Engineer: What surface of the target does this antibody Fv cover?

Analyst: A mostly helical patch, including a short loop, on a nucleotide pyrophosphohydrolase from Treponema. The structures, and whether each mutation helps, harms or preserves binding, are computed rather than measured.

Engineer: The target sequence is: MKINELLQNLQLNWQEELQKDEWFFAKERDKINSSFTVEESFNAIMKVVFFIQSEANAYLCTELVDILYLLIRKSDTTEIPKDFVTNLQVLKKRLAKDMYSLNILKEIESYYRI

The starting Fv is: VH: QVQLQESGPGLVKPSETLSLTCTVSGFSISNSNLHWVRQAPGKGLEWLGVILYKGYIFYNTPFTSRLTISVDTSKNQFSLKLSSVTAADTAVYYCARSDYEGSIHWGQGTLVTVSS VL: EIVLTQSPDFQSVTPKEKVTITCRASQSVSSYLHWYQQKPDQSPKLLIKHASTLESGIPSRFSGSGSGTDFTLTINSLEAEDAATYYCQQAYITPKTFGQGTKLEIK

Predicted starting complex, target first:
């Protein structure tokens, strides 16, 4: 629920918000870091994964990958969410031309030891 | 210490492309929002555009068809190209860096003259 | 685009006096307004960020106030070195815009 509202707001408003504040996404990550619990962060992981797979805008996908990694780190566990490994390969193919995001996905693989 | 230095030709012929490079030291360009601003002789400041640290670019509306901002992280440089210049594009061109805390560091500026 | 209108365009002032420069925005910029000083043949120098926060290294005789659409730069006890052109800039939305400038000269 909390993550779904965040993702819907980003999808609708991110360009306008970024025009108003060049640091918008950095501040959104700060809010997640201060307000999400460990459990909320773990439960949000797959919701963000699926949201990236459906998002058409390449820049928003890059920012969502940063949010994904933040949630993984915030979950304070190396327990891998159900279906994550399968969907990681889909993400790699989708983000194949985004070297920044591919490097973040490598950091996620290292974190999960996969 | 943070430093920004503009470089490029001081004279450009009308209808050609103005090309400038800003070389940065004392900070990583990949962590910075980077702006171009210009000032025609005796006139005020005009914001041209910004490239955000993750590569999103905003251009000022009159320049969207003529202006390109780009970055080369391996050289710690970012660049401006302005096509189809006229005498109205004669100005001092500044690069500038903004940070999360709201501080702004300006280059020294470089005069570009478009000579008819 | 947000238009910033400064007042006055020009002011001739006596040292030690208080100087007030205003900046009016065509629509709200919240507190995302900056003030710059520019001396001839120099880059702009940030004085005040976010309407009222004094930049490090700037003398305390400079202050800023306001929010929304109406902003003020104040120089308490003007010094001769303060002769310059002053610009406001909004950083609230793209495109970022500047006021037309206020030139201060010493009588």
């Amino acid at each position: 629920m909390k993550i779904n509202e965040l993702l819907q707001n980003l999808q609708l408003n991110w360009q306008e918000e970024l025009q108003k504040d060049e640091w918008f996404f950095a501040k959104e990550r700060d809010k997640i870091n201060s307000s999400f619990t460990v459990e909320e962060s773990f439960n949000a992981i797959m919701k963000v994964v699926f949201f990236i797979q459906s998002e058409a805008n390449a820049y928003l996908c890059t920012e969502l990958v940063d949010i994904l990694y933040l949630l993984i780190r915030k979950s304070d566990t190396t327990e891998i969410p159900k279906d994550f490994v399968t969907n990681l390969q889909v993400l790699k193919k989708r983000l194949a031309k985004d070297m920044y995001s591919l490097n973040i996905l490598k950091e996620i693989e290292s974190y999960y030891r996969i | 210490q943070v430093q920004l230095q503009e470089s490029g030709p001081g004279l450009v012929k009308p209808s050609e492309t103005l090309s400038l490079t800003c070389t940065v030291s004392g900070f990583s360009i990949s962590n910075s929002n980077l702006h171009w601003v210009r000032q025609a002789p005796g006139k005020g400041l005009e914001w041209l555009g910004v490239i955000l640290y993750k590569g999103y670019i905003f251009y000022n509306t009159p320049f969207t068809s003529r202006l390109t901002i780009s970055v080369d992280t391996s050289k710690n440089q970012f660049s401006l190209k302005l096509s189809s210049v006229t005498a109205a594009d004669t100005a001092v061109y500044y690069c500038a860096r903004s940070d999360y805390e709201g501080s702004i560091h300006w280059g020294q500026g470089t005069l570009v003259t478009v000579s008819s | 685009e947000i238009v910033l209108t400064q007042s006055p365009d020009f002011q001739s002032v006596t040292p030690k006096e208080k100087v007030t420069i205003t900046c009016r925005a065509s629509q709200s910029v919240s507190s995302y307004l900056h003030w710059y000083q520019q001396k001839p043949d120099q880059s702009p120098k940030l004085l005040i960020k976010h309407a009222s926060t004094l930049e490090s290294g700037i003398p305390s005789r400079f202050s800023g106030s306001g929010s929304g659409t109406d902003f003020t730069l104040t120089i308490n006890s003007l010094e001769a070195e303060d002769a310059a052109t002053y610009y406001c800039q909004q950083a609230y939305i793209t495109p970022k815009t500047f006021g037309q400038g206020t030139k201060l000269e010493i009588k």

Numbering is sequential along each chain. In the first round, VH Asn31Trp replaces a CDR-H1 residue that grazes target Trp23. Is that a gain, a loss or neutral for binding?

Analyst: Neutral, as predicted. Tryptophan also only grazes Trp23, so its bulk seems to go unused. The parent keeps asparagine.

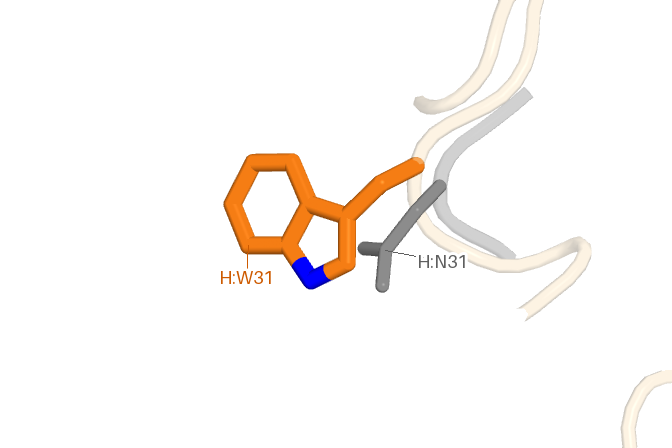
VH Asn31Trp is shown with the old side chain gray and the new orange; target residues, blue in close-ups, are too distant to appear here. Here and below, any dashes link polar atoms that lie close in one sampled model; the text follows the consensus of the predictions, so the two can differ.

Engineer: VL Tyr32, in CDR-L1, brushes target Asp21 and Lys27. After VL Tyr32Phe, how well does the Fv bind?

Analyst: About as well as before, by prediction. Phenylalanine has no lasting target contact, suggesting that those light touches contribute little. The parent stands.

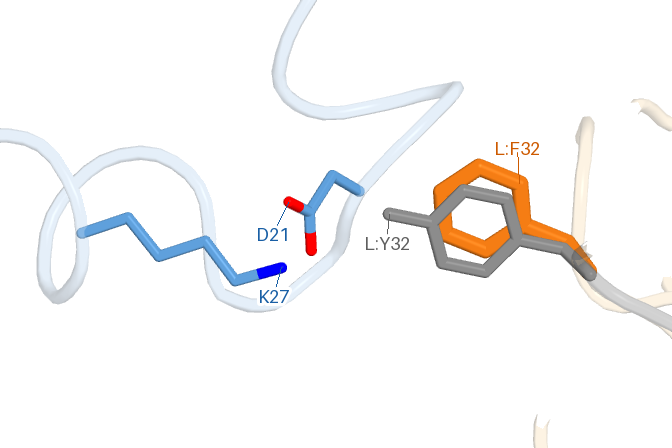
VL Tyr32Phe is shown with target Asp21 and Lys27.

Engineer: VH Tyr56, in CDR-H2, rests against target Trp14, Leu18 and Tyr59. Is binding up, down or flat after VH Tyr56Asp?

Analyst: Far down in the prediction, so tyrosine stays. The variant has no reliable placement on the target. A small, charged side chain presumably cannot replace a ring against that hydrophobic patch.

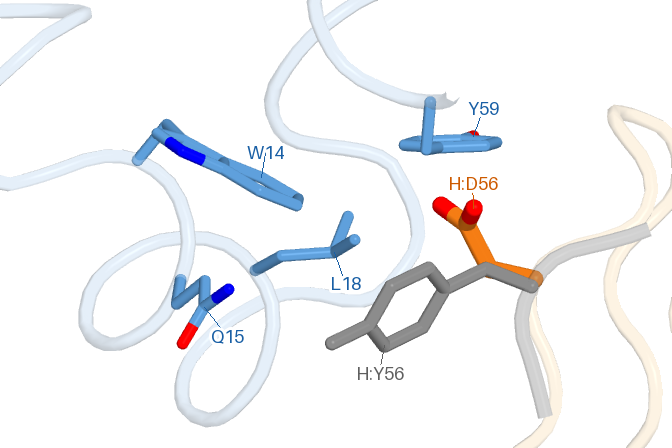
VH Tyr56Asp is overlaid on the parent's pose, with target Trp14, Gln15, Leu18 and Tyr59.

Engineer: VH Leu52Phe changes a CDR-H2 residue lying against target Leu18. Gain, loss or neutral?

Analyst: A large predicted loss, and leucine stays. No dependable binding arrangement emerges. Both residues are hydrophobic, so the ring's size or shape may be the trouble.

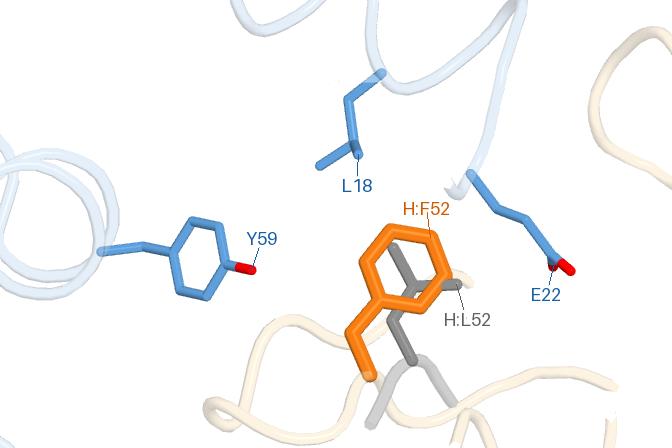
VH Leu52Phe is shown with target Leu18, Glu22 and Tyr59.

Engineer: VH Phe58, also in CDR-H2, leans on target Leu18 and Gln19. How well does VH Phe58Thr bind?

Analyst: It is expected to bind about as well as the parent. Threonine makes no consistent contact, so the ring's packing appears dispensable. The mutation is not carried forward.

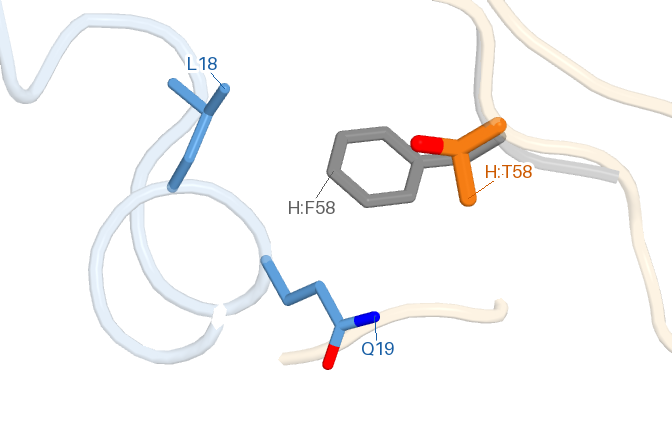
VH Phe58Thr is shown with target Leu18 and Gln19.

Engineer: VL Tyr32Lys replaces the tyrosine that skims target Asp21 and Lys27. Up, down or flat?

Analyst: Predicted binding is up, and this becomes the parent. The lysine sits near the like charge of target Lys27, which does not explain a gain. Elsewhere, target Glu22 gains a salt bridge with VL Lys96 and packing with VH Leu52, while losing packing with VH Asn33 and a hydrogen bond with VH Ser98. VL Thr94 adds a backbone hydrogen bond to target Gln19, and VH Tyr100 leaves target Ala26. The benefit may lie in this rearrangement.

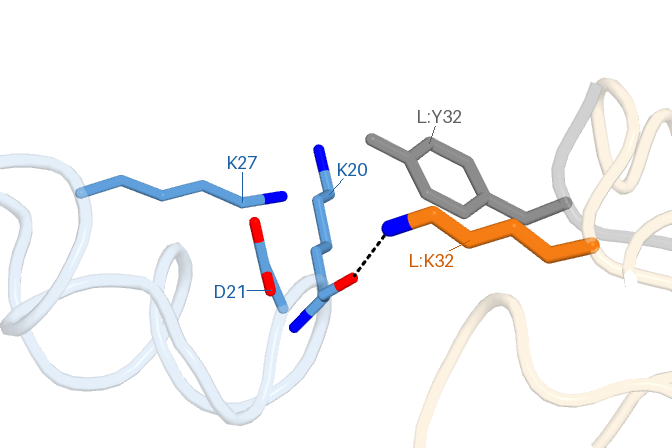
VL Tyr32Lys is shown with target Lys20, Asp21 and Lys27.

Engineer: In this parent, VH Tyr100 of CDR-H3 sits against target Trp23. How would you label VH Tyr100Asp?

Analyst: A predicted loss, so it is dropped. Aspartate still meets Trp23, but it offers less surface, and its charge may be unwelcome near target Asp30.

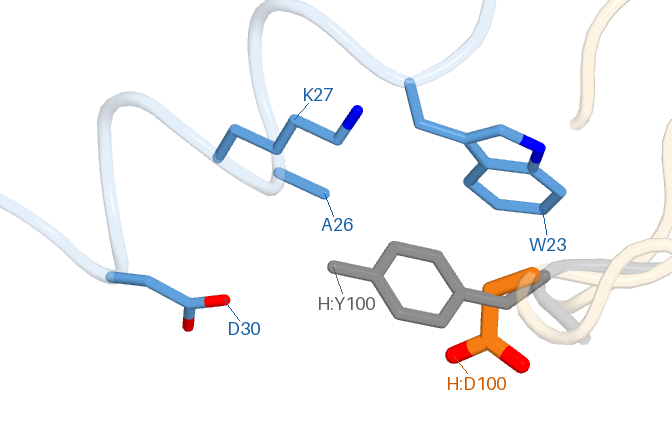
VH Tyr100Asp is shown with target Trp23, Ala26, Lys27 and Asp30.

Engineer: VH Lys54, in CDR-H2, forms salt bridges with target Glu63 and Asp66. It also lies against the target's Tyr59, Glu63 and Tyr100, near its positive Arg29. After VH Lys54Arg, how well does the Fv bind?

Analyst: Better than before, by prediction, and arginine joins the parent. It keeps the packing, the Asp66 bridge and the proximity to Arg29, loses the Glu63 bridge, and adds a hydrogen bond to target Tyr100. VH Tyr100 also regains target Ala26. Arginine's broad charged tip probably suits reaching an acid and a tyrosine together.

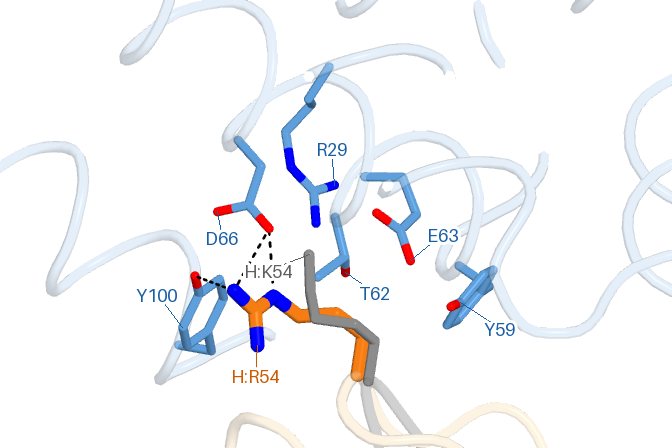
VH Lys54Arg is shown with target Arg29, Tyr59, Thr62, Glu63, Asp66 and Tyr100.

Engineer: VL Tyr92, in CDR-L3, lightly touches target Gln19, Lys20 and Asp21. Up, down or flat after VL Tyr92Asn?

Analyst: Up, as computed, and the mutation is kept. Asparagine only brushes Gln19 and Lys20, and VL Ile93 stops packing against both. However, VL Lys32 gains a hydrogen bond to the backbone of target Lys20. Removing the ring may let that lysine settle in.

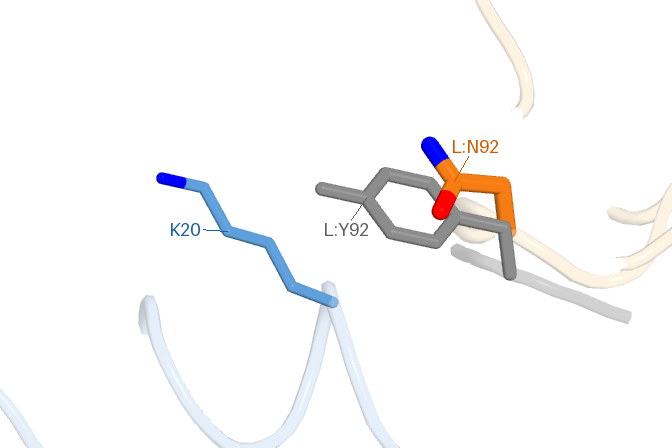
VL Tyr92Asn is shown with target Lys20.

Engineer: This round, VH Tyr56Thr replaces the ring against target Trp14, Leu18 and Tyr59. Gain, loss or neutral?

Analyst: A large predicted loss, leaving the parent unchanged. The variant cannot be placed with confidence. Threonine is uncharged, so the missing ring is the likelier cause shared with aspartate.

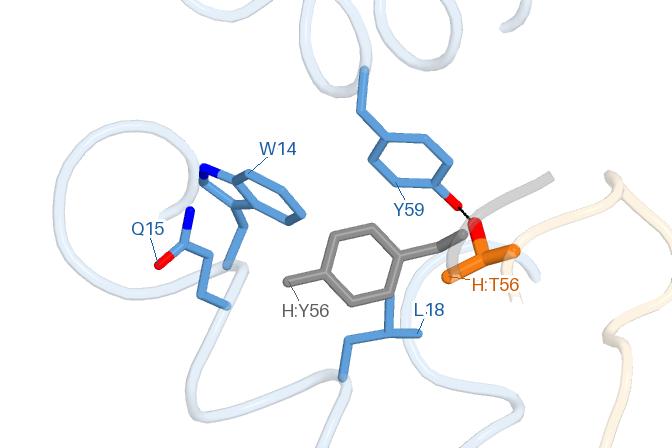
VH Tyr56Thr is shown with target Trp14, Gln15, Leu18 and Tyr59.

Engineer: VH Tyr53, in CDR-H2, rests on target Trp23 and hydrogen-bonds to the target's Arg29 and Ala26 backbone. How well does VH Tyr53Arg bind?

Analyst: Less well, by prediction, so tyrosine stays. Arginine trades those contacts for salt bridges with target Glu63 and Asp66, and lies near positive Arg29. VH Leu52 also loses target Glu22, and VL Thr94 loses a hydrogen bond to target Gln19. The new bridges apparently do not repay the lost fit.

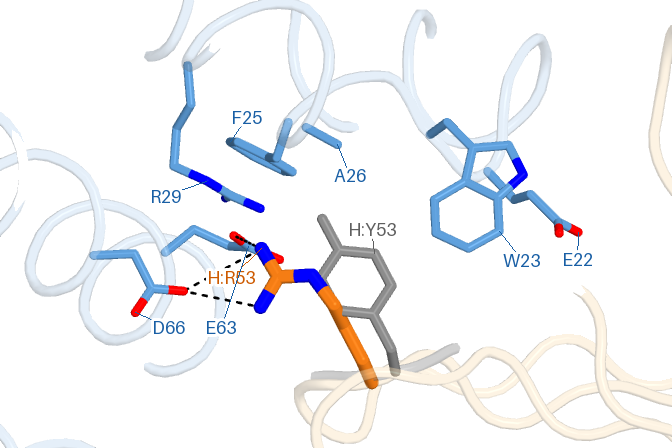
VH Tyr53Arg is shown with target residues including Trp23, Ala26, Arg29, Glu63 and Asp66.

Engineer: VH Leu52 now contacts target Leu18 and Glu22. Is binding up, down or flat with VH Leu52Phe on this parent?

Analyst: Far down again in the prediction, and leucine stays. Phenylalanine touches the same residues, so the contacts do not explain the drop. The rigid ring may crowd the site.

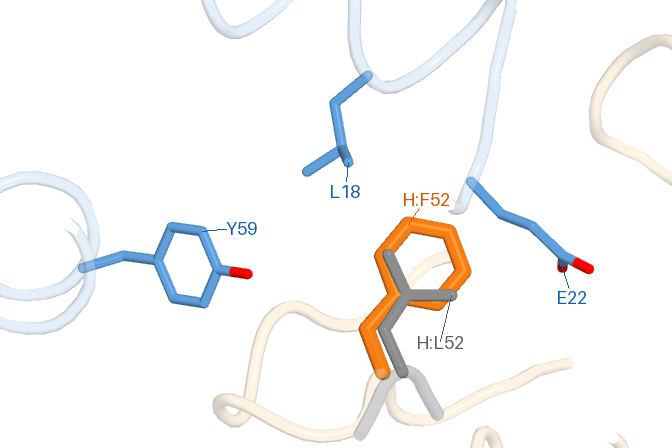
VH Leu52Phe is shown with target Leu18, Glu22 and Tyr59.

Engineer: VH Arg54 bridges to target Asp66, hydrogen-bonds to target Tyr100, and lies against that ring and target Tyr59 and Glu63. What label does VH Arg54Asn get?

Analyst: A large predicted loss, so it is dropped. Asparagine meets the target's Tyr59, Thr62 and Tyr100 and hydrogen-bonds to Glu63, as VH Tyr53 now does, but the salt bridge is gone. VH Leu52 loses target Leu18 and Glu22, and VH Tyr53 loses its bond to target Ala26. A short, neutral residue seems to unsettle its neighbours too.

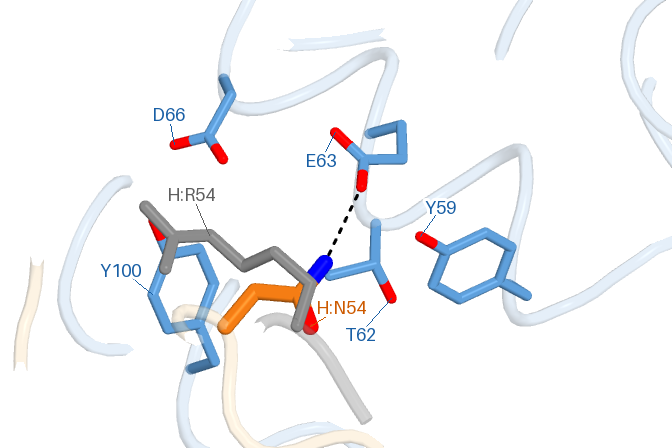
VH Arg54Asn is shown with target Tyr59, Thr62, Glu63, Asp66 and Tyr100.

Engineer: VH Tyr56 still covers target Trp14, Leu18 and Tyr59. How well does this parent bind after VH Tyr56Asp?

Analyst: Much less well, by prediction, and tyrosine stays. Again no trustworthy placement emerges, suggesting that the adopted mutations cannot make up for the ring.

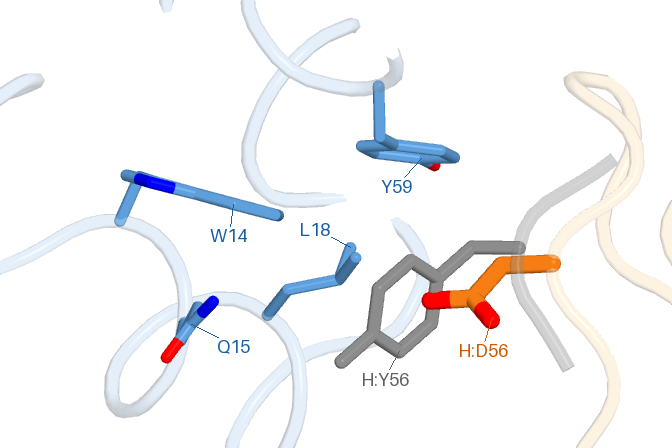
VH Tyr56Asp is shown with target Trp14, Gln15, Leu18 and Tyr59.

Engineer: VH Arg54Leu replaces the arginine that bonds to target Asp66 and Tyr100. Up, down or flat?

Analyst: Down, as computed, so arginine stays. Leucine preserves the packing against target Tyr59, Glu63 and Tyr100 but makes neither bond. VH Tyr53 loses its bond to target Ala26, while VL Thr94 gains one to the backbone of target Gln19. The retained packing may be why leucine costs less than asparagine.

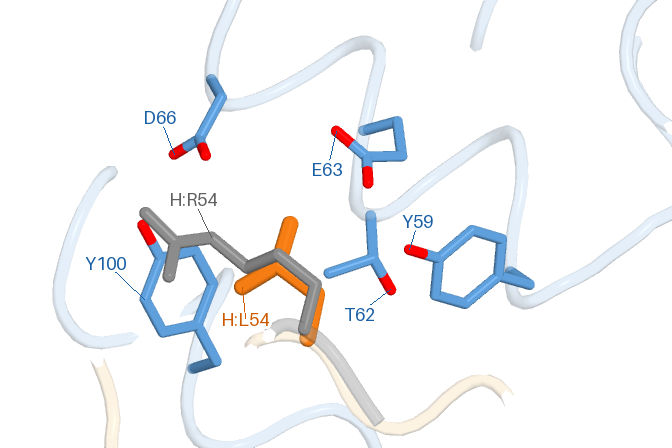
VH Arg54Leu is shown with target Tyr59, Thr62, Glu63, Asp66 and Tyr100.

Engineer: Which design is best overall?

Analyst: The one carrying VH Lys54Arg, VL Tyr32Lys and VL Tyr92Asn. It is predicted to bind far better than the start, with a confidently modelled interface.

Its sequence is: VH: QVQLQESGPGLVKPSETLSLTCTVSGFSISNSNLHWVRQAPGKGLEWLGVILYRGYIFYNTPFTSRLTISVDTSKNQFSLKLSSVTAADTAVYYCARSDYEGSIHWGQGTLVTVSS VL: EIVLTQSPDFQSVTPKEKVTITCRASQSVSSKLHWYQQKPDQSPKLLIKHASTLESGIPSRFSGSGSGTDFTLTINSLEAEDAATYYCQQANITPKTFGQGTKLEIK

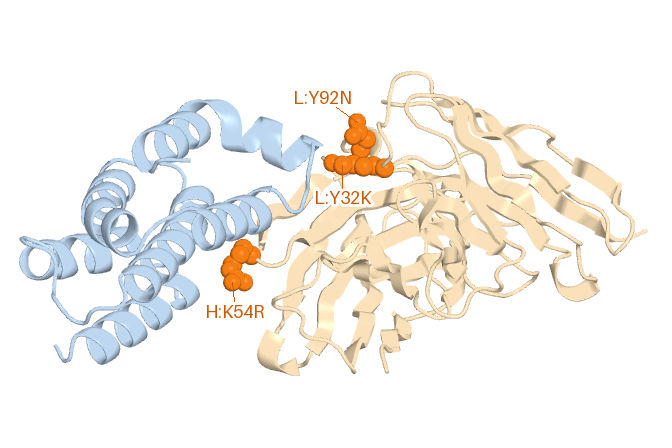
The whole final complex shows the target in pale blue, the binder in pale orange and the changed side chains as orange spheres.

Engineer: What does this target want from a binder?

Analyst: The predictions favor a closely fitted CDR-H2: VH Tyr56 on the hydrophobic patch of target Trp14, Leu18 and Tyr59, aliphatic VH Leu52 beside it, aromatic VH Tyr53 on target Trp23, and long, positive VH Arg54 reaching target Asp66 and Tyr100. They also favor tyrosine at VH 100, lysine at VL 32 and the smaller, polar asparagine at VL 92. VH Asn33, VH Ser98 and VL Lys96 bond to target Glu22, and VL Thr94 to target Gln19, though no round tests them.

VH 31 and VH 58 tolerate the mutations tried. The predictions argue against small polar or acidic residues at VH 56, phenylalanine at VH 52, arginine at VH 53, neutral replacements at VH 54 and aspartate at VH 100.